# Designing a minibinder against an archaeal NFACT RNA-binding domain-containing protein

The binder covered an exposed strand of the target, an archaeal NFACT RNA-binding domain-containing protein, together with a small hydrophobic patch on one side and a lysine-bearing helix on the other. All structures and binding outcomes described here were computed, not measured.

Target sequence: MVNNFRKFTLDTGKDILAGKDANSNDGLVAQSKPKDVLLHTLAPGSPFVNVGENPEKGELKEAAIFCASKSQAWRDVKKDVVVNWFYKKDTTKGKKDKPGLWHTKHEGKIVVKKDEIIRLIDSQSQ

Starting binder, 75 residues: MKRTFQFGSITANVEVDEEDNEVDVEYSDDESGRPPVEVILWVSASEIERLVRDDGALRRSVRELIDIVIEAARR

In silico complex, binder last:
């Protein structure tokens, strides 16, 4: 199970999981617990990220930056990226929905600044 | 700190949390019938001090934030 997901360690030491493609995104969302907080960019083409229950604000911020950094929106334009955050319990998937497509009824938004994304990428390439 | 701004038909309720360097915006377009949108932005400590001190700067930052979200949603 874990070997199908990306794993990213937050500054708090907390490990979070992310999808690699549409099928692993579906698996990640499906296995999430109702109160888990998930993230995905507003635009199509990003990992779903599971940051778990009751993330601290810094954890949510860091997860949002990570989500943005792996997104098609970032690759296409290299500008600020809008990331949705939501609870697993507020998601649905219909039988006809494409792999990786999930609907949300209640979500917040986070604007991730270009410079934050660049700083994360630079820190990973050491 | 809390503020409300009007941008044409858009009403923006803004909360600035100096401790967390956070700007929370809830906006709605009175003409659209869409539910309110909540957006978070984290900024530097120096920027949050400026936004608290200068309502004009805060208003401009909130406008820019809303524009980013609206533009992203059009895609």
């Amino acid at each position: 199970m874990v070997n199908n997901f990306r794993k990213f360690t937050l500054d708090t030491g907390k490990d979070i999981l992310a999808g690699k493609d549409a099928n692993s995104n579906d698996g990640l969302v499906a296995q999430s617990k109702p109160k888990d907080v998930l993230l995905h960019t507003l635009a199509p083409g990003s990992p779903f990220v599971n940051v778990g229950e009751n993330p601290e604000k810094g954890e949510l911020k860091e997860a949002a930056i990570f989500c943005a950094s792996k997104s098609q929106a970032w690759r296409d334009v290299k500008k600020d990226v809008v990331v949705n955050w939501f609870y697993k319990k507020d998601t649905t998937k219909g039988k006809k929905d494409k792999p990786g497509l999930w609907h949300t009824k209640h979500e917040g938004k986070i604007v991730v600044k270009k410079d934050e994304i660049i700083r994360l990428i630079d820190s990973q390439s050491q | 700190m809390k503020r409300t701004f009007q941008f044409g038909s858009i009403t923006a309720n803004v909360e600035v949390d100096e401790e967390d360097n956070e700007v929370d915006v809830e906006y709605s377009d009175d003409e659209s019938g869409r539910p309110p949108v909540e957006v978070i932005l984290w900024v530097s400590a120096s920027e949050i001090e400026r936004l608290v001190r200068d309502d004009g700067a805060l208003r401009r930052s909130v406008r820019e934030l809303i524009d980013i979200v609206i533009e992203a949603a059009r895609r």

The binder's fourth strand paired with target Lys109 and Val111 through backbone hydrogen bonds, and its second helix rested against target Val82, Lys109 and Val111. Binder Trp42 lay against target Lys61 and Ile110, while binder Asp17, Asp20 and Glu22 formed salt bridges with target Lys57.

## 1. Positions 40 and 41

The first candidate had valine in place of Ile40 and alanine in place of Leu41. Ile40 had made backbone hydrogen bonds with target Lys109 and Val111, and Leu41 had touched target Val111 and Lys113.

With these changes, the binder was expected to bind about as tightly, so the starting design remained the running best. Val40 kept the hydrogen bonds, Ala41 only grazed target Val111, and binder Val39 lost contact with target Lys109. A large side chain at position 41 appeared dispensable.

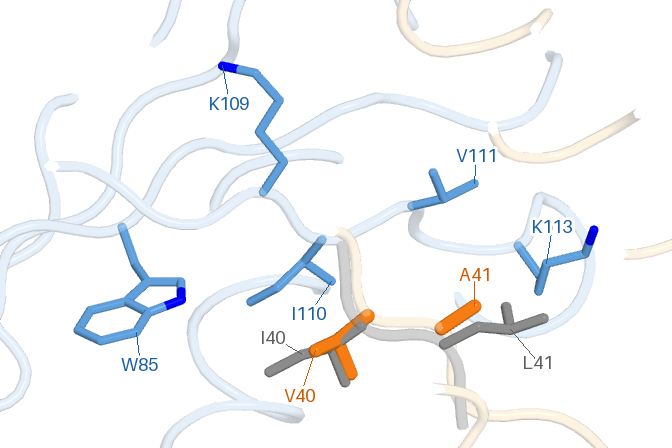
Valine in place of Ile40 and alanine in place of Leu41 near target Lys109, Val111 and Lys113, with old side chains gray, new ones orange and target residues blue. Here and below, any dashes link polar atoms that lie close in one sampled model; the text goes by what most predictions agree on, which may be fewer bonds.

## 2. Positions 38 and 69

This candidate carried aspartate in place of Glu38, whose backbone had paired with target Lys109, and methionine in place of Val69, which had leaned on the same lysine.

The pair rendered the binder far less potent in predicted binding and was dropped. No reliable bound arrangement emerged. Aspartate's low preference for strands or methionine's extra length may have been responsible.

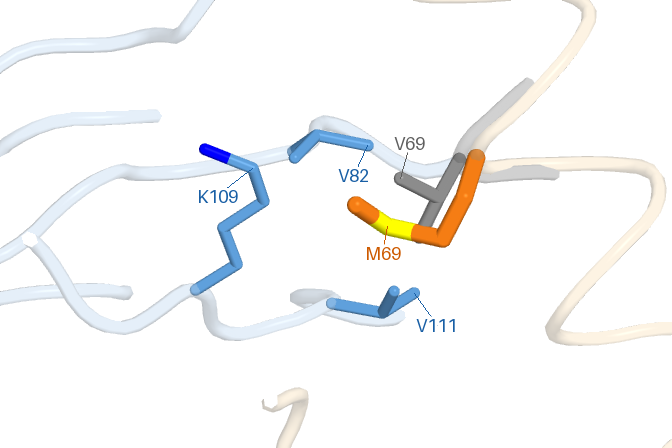
Methionine in place of Val69, with target Val82, Lys109 and Val111.

## 3. Positions 39 and 40

Glutamine went in place of Val39 and threonine in place of Ile40. Val39 had rested on target Lys109, and Ile40 had bonded to the target strand's backbone.

Predicted affinity was sharply down, and the starting design stayed. The binder could not be placed on the target with confidence. Losing a compact, strand-favoring hydrophobe at position 39 was one possible cause, though the changes were not separated.

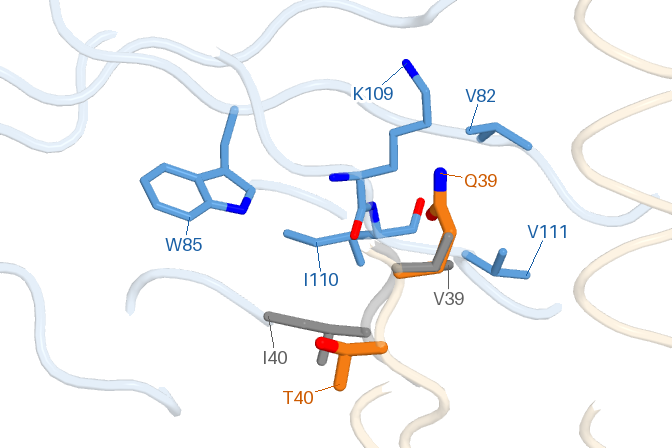
Glutamine in place of Val39 and threonine in place of Ile40, laid onto the earlier design's pose beside target Val82, Lys109 and Val111.

## 4. Positions 22 and 39

Tyrosine in place of Glu22 accompanied glutamine in place of Val39. The glutamate had formed a salt bridge with target Lys57, and the valine had contacted target Lys109.

Once both were introduced, the design became a far weaker binder in the prediction and was set aside. Its position on the target was uncertain. A second loss involving Gln39 cast suspicion on that residue, although tyrosine also removed a charge that complemented the target.

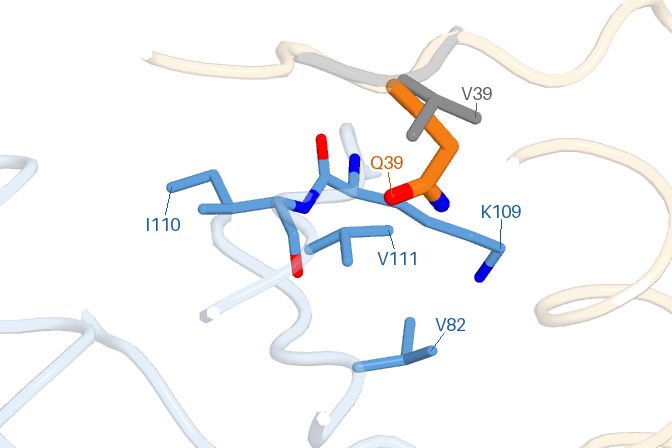
Glutamine in place of Val39, laid onto the earlier design's pose near target Val82, Lys109 and Val111.

## 5. Positions 41 and 72

The changes were phenylalanine in place of Leu41, which had touched target Val111 and Lys113, and glutamate in place of Ala72, a helix residue that had sat against target Val82.

With this pair, the binder was expected to bind much less tightly, and neither change was kept. Phe41 merely brushed target Val111, while Glu72 reached target Leu42 as well as Val82. Holding a charge against hydrophobic residues was probably costly, and the rigid ring may also have fitted poorly.

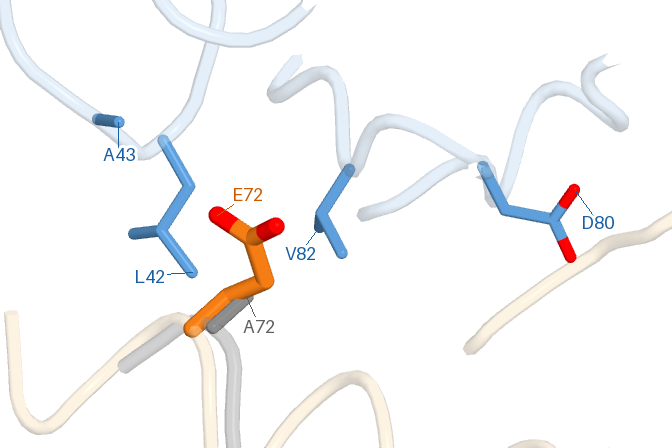
Glutamate in place of Ala72, with target Leu42, Asp80 and Val82.

## 6. Positions 22 and 72

This candidate had proline in place of Glu22, a partner of target Lys57, and tyrosine in place of Ala72, the neighbor of target Val82.

These changes rendered the modelled binder far less potent at binding, leaving the running best unchanged. There was no dependable complex to inspect. Proline lacks both the charge and the backbone amide hydrogen of glutamate and may have disturbed the third strand, while tyrosine may have crowded the interface.

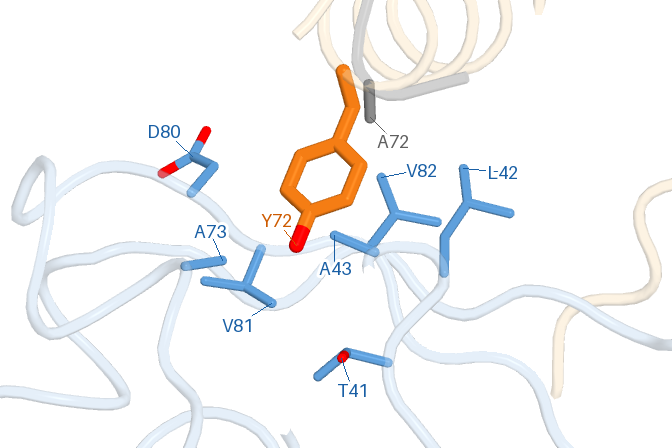
Tyrosine in place of Ala72, with target Leu42, Ala43, Asp80 and Val82.

## 7. Positions 68 and 72

The second helix received glutamate in place of Ile68 and valine in place of Ala72. The old residues had contacted target Val111 and Val82, respectively.

Computed affinity fell steeply, and the candidate was discarded. Glu68 lay against target Asp80, bringing two negative charges together, and Val72 touched target Leu42 and Val82. Repulsion and the loss of a hydrophobic contact offered a likely explanation, with added bulk at position 72 possibly contributing.

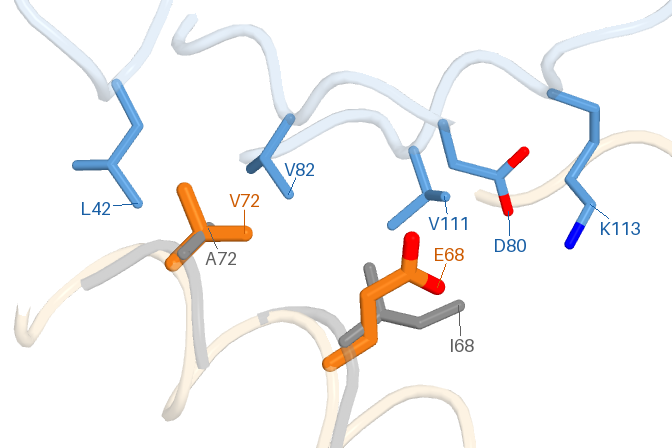
Glutamate in place of Ile68 and valine in place of Ala72, with target Leu42, Asp80, Val82 and Val111.

## 8. Positions 41 and 65

Methionine went in place of Leu41 and isoleucine in place of Leu65. Both leucines had touched target Val111, and Leu41 had also reached target Lys113.

Once these were introduced, the design became a tighter predicted binder and took over as the running best. Met41 kept both contacts, whereas Ile65 only skimmed target Val111. Flexible methionine may have settled more comfortably, but the contacts did not explain the gain or show which change produced it.

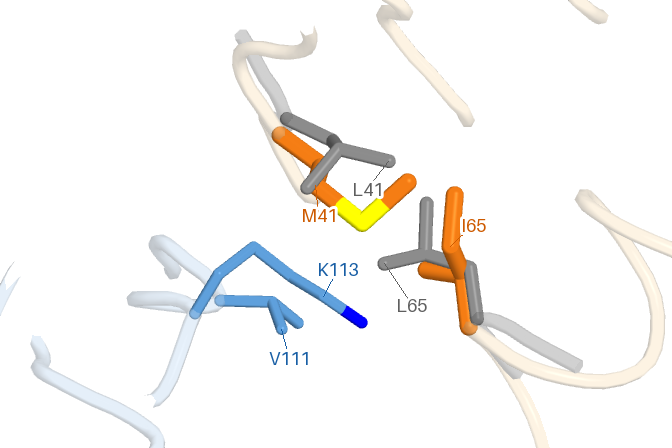
Methionine in place of Leu41 and isoleucine in place of Leu65, with target Val111 and Lys113.

## 9. Positions 39 and 65

This candidate carried aspartate in place of Val39, which had rested on target Lys109, and phenylalanine in place of Ile65, which had lightly touched target Val111.

With both changes, the binder was expected to bind far less tightly, so candidate 8 stood. No trustworthy binding mode was found. Despite the nearby lysine, a charge may have been unwelcome at this hydrophobic strand position, or the aromatic ring may have been too large.

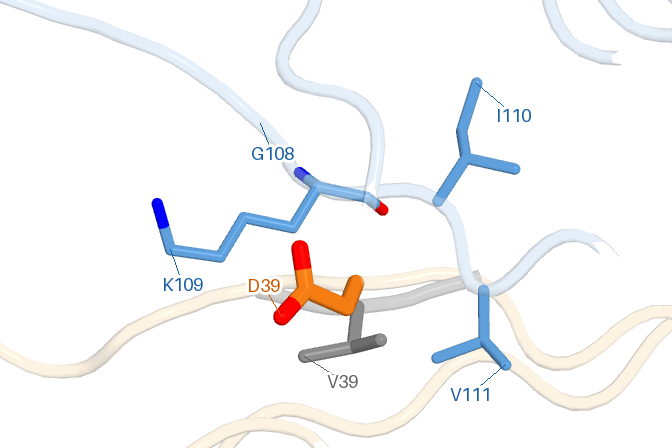
Aspartate in place of Val39, laid onto the earlier design's pose beside target Lys109, Ile110 and Val111.

## 10. Positions 38 and 41

Glutamine in place of Glu38 came with alanine in place of Met41. Glu38 had paired with the backbone of target Lys109, and Met41 had lain across target Val111 and Lys113.

The changes rendered the binder neither more nor less potent in the prediction and were not retained. Gln38 preserved the backbone bond, and Ala41 scarcely reached target Val111. As in candidate 1, trimming position 41 seemed to cost little.

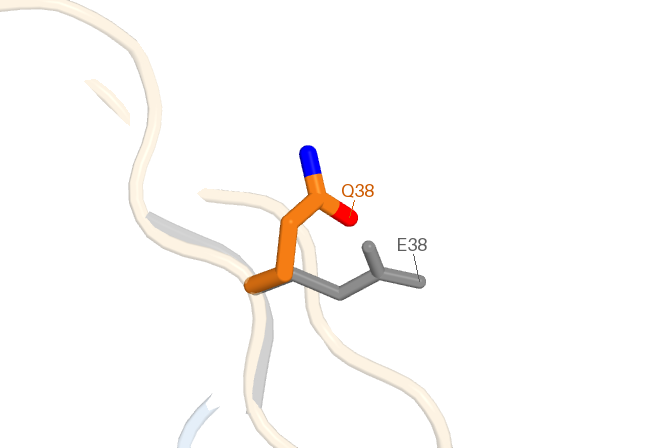
Glutamine in place of Glu38, with no target residue near enough to be drawn.

## 11. Positions 38 and 40

The fourth strand received glutamine in place of Glu38 and threonine in place of Ile40. Both old residues had made backbone hydrogen bonds with target Lys109, and Ile40 also with target Val111.

Predicted affinity was up, and this candidate became the running best. The same backbone bonds persisted, so the contacts did not account for the improvement. Threonine keeps the branched shape that favors strands, and both new residues may have suited a partly exposed face. Its acceptance here pointed further toward Gln39 as the problem in candidate 3.

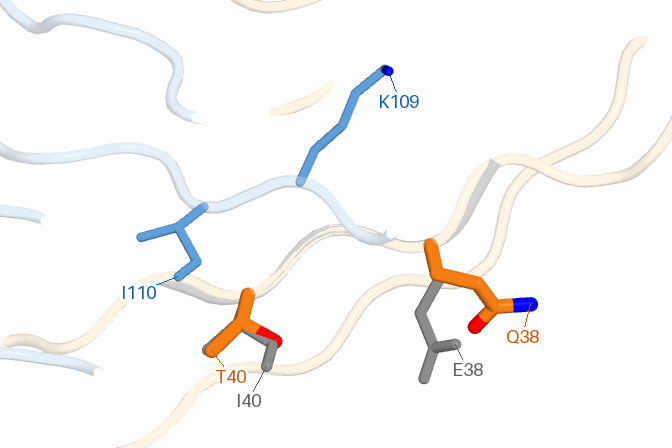
Glutamine in place of Glu38 and threonine in place of Ile40, with target Lys109 and Ile110.

## 12. Positions 38 and 73

Glutamate returned in place of Gln38, the backbone partner of target Lys109, along with serine in place of Ala73, which had grazed target Leu42.

Once these were introduced, the modelled binder became neither tighter nor weaker, and candidate 11 stayed. Both contacts were unchanged. Together with candidate 10, this suggested that charge at position 38 mattered little, although that change was never tested alone.

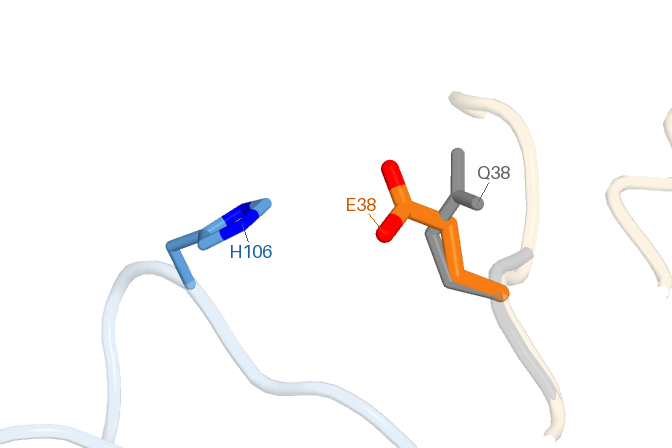
Glutamate in place of Gln38, with target His106.

## 13. Positions 15 and 44

This candidate had aspartate in place of Glu15, on the second strand, and threonine in place of Ser44, in a loop. Neither old residue had held a steady contact with the target.

With these changes, the binder was expected to bind about as tightly, and they were not carried forward. The new residues also made no lasting contact, which probably explained why these conservative swaps had little effect.

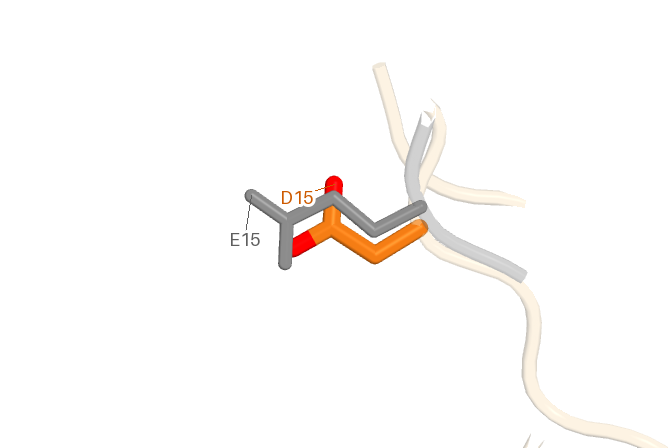
Aspartate in place of Glu15, with no target residue close enough to show.

## 14. Positions 17 and 64

Asparagine went in place of Asp17, which had formed a salt bridge with target Lys57, and alanine in place of Glu64, which had brushed target Lys113.

The pair left predicted binding potency about level, and candidate 11 remained the running best. Neither new residue engaged the target consistently. The salt bridge appeared expendable, perhaps because binder Asp20 and Glu22 were still available to the same lysine.

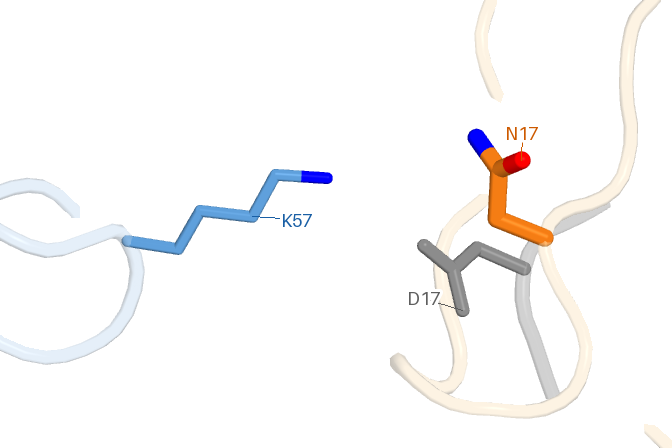
Asparagine in place of Asp17, with target Lys57.

## 15. Positions 39 and 69

The changes were methionine in place of Val39 and glutamate in place of Val69. Both valines had touched target Lys109, and Val69 also target Val82.

Computed affinity was far down, and both changes were dropped. Glu69 formed a salt bridge with target Lys109 but left Val82, and Met39 only skimmed target Lys109 and Val111. Binder Ile68 shifted from target Val111 to Asp80, binder Ile65 and Ala72 settled against target Val111 and Leu42, respectively, and binder Glu22 lost its packing with target Lys57. The new salt bridge apparently could not make up for the disturbed fit.

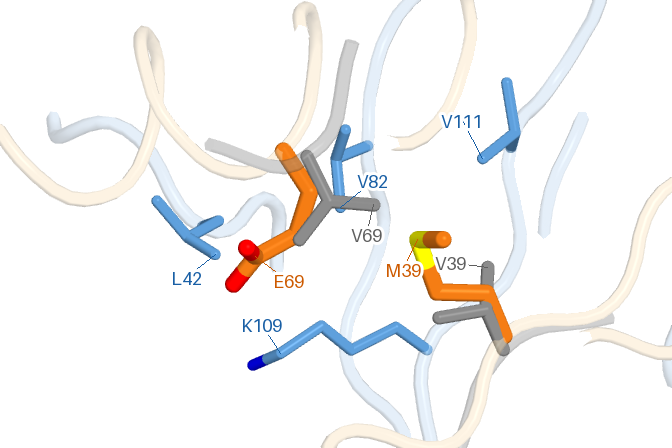
Methionine in place of Val39 and glutamate in place of Val69, with target Leu42, Val82, Lys109 and Val111.

## 16. Positions 72 and 73

Isoleucine in place of Ala72 accompanied asparagine in place of Ala73. The first alanine had sat against target Val82, and the second had just reached target Leu42.

Once both were introduced, the design became a much weaker predicted binder and was set aside. Ile72 contacted target Leu42, Ala43 and Val82, and Asn73 met target Leu42, but binder Ile68 lost target Val111. The larger side chains may have propped the helix away from its seat.

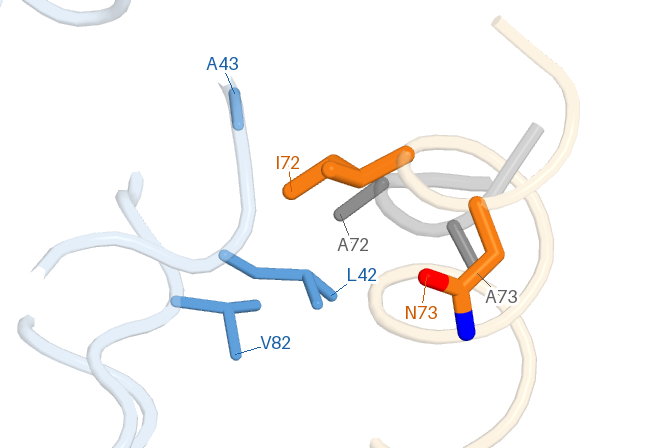
Isoleucine in place of Ala72 and asparagine in place of Ala73, with target Leu42, Ala43 and Val82.

## The resulting design and what the target favored

Candidate 11 was the best overall, carrying Gln38, Thr40, Met41 and Ile65. It was predicted to bind far better than the starting design, with a confidently modelled interface.

Final binder: MKRTFQFGSITANVEVDEEDNEVDVEYSDDESGRPPVQVTMWVSASEIERLVRDDGALRRSVREIIDIVIEAARR

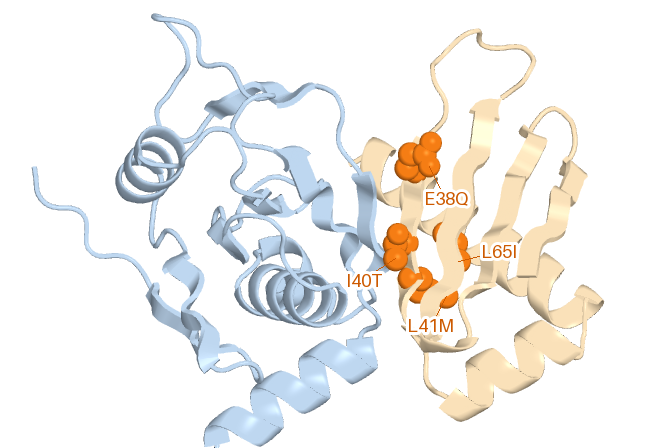
The whole final complex, with the target pale blue, the binder pale orange and side chains that differ from the start as orange spheres.

The predictions favored a binder strand whose backbone at positions 38 and 40 paired with target Lys109 and Val111. Glutamine or glutamate served at 38, and branched, strand-forming residues at 40, with threonine in the best design. Methionine at 41 was favored together with isoleucine at 65, though alanine was tolerated at 41. Binder Trp42, against target Lys61 and Ile110, was never varied. Acidic binder residues at 17, 20 and 22 complemented target Lys57, with Asp17 apparently optional.

Against target Val82, Lys109 and Val111, the predictions favored the compact hydrophobic set of binder Val39, Ile68, Val69 and Ala72. Every candidate that altered one of these fared far worse, though always with a second change present. The pattern argued against polar or longer residues at 39 and 69, an acid at 68 beside target Asp80, and anything larger than alanine at 72, even where the replacement added contacts.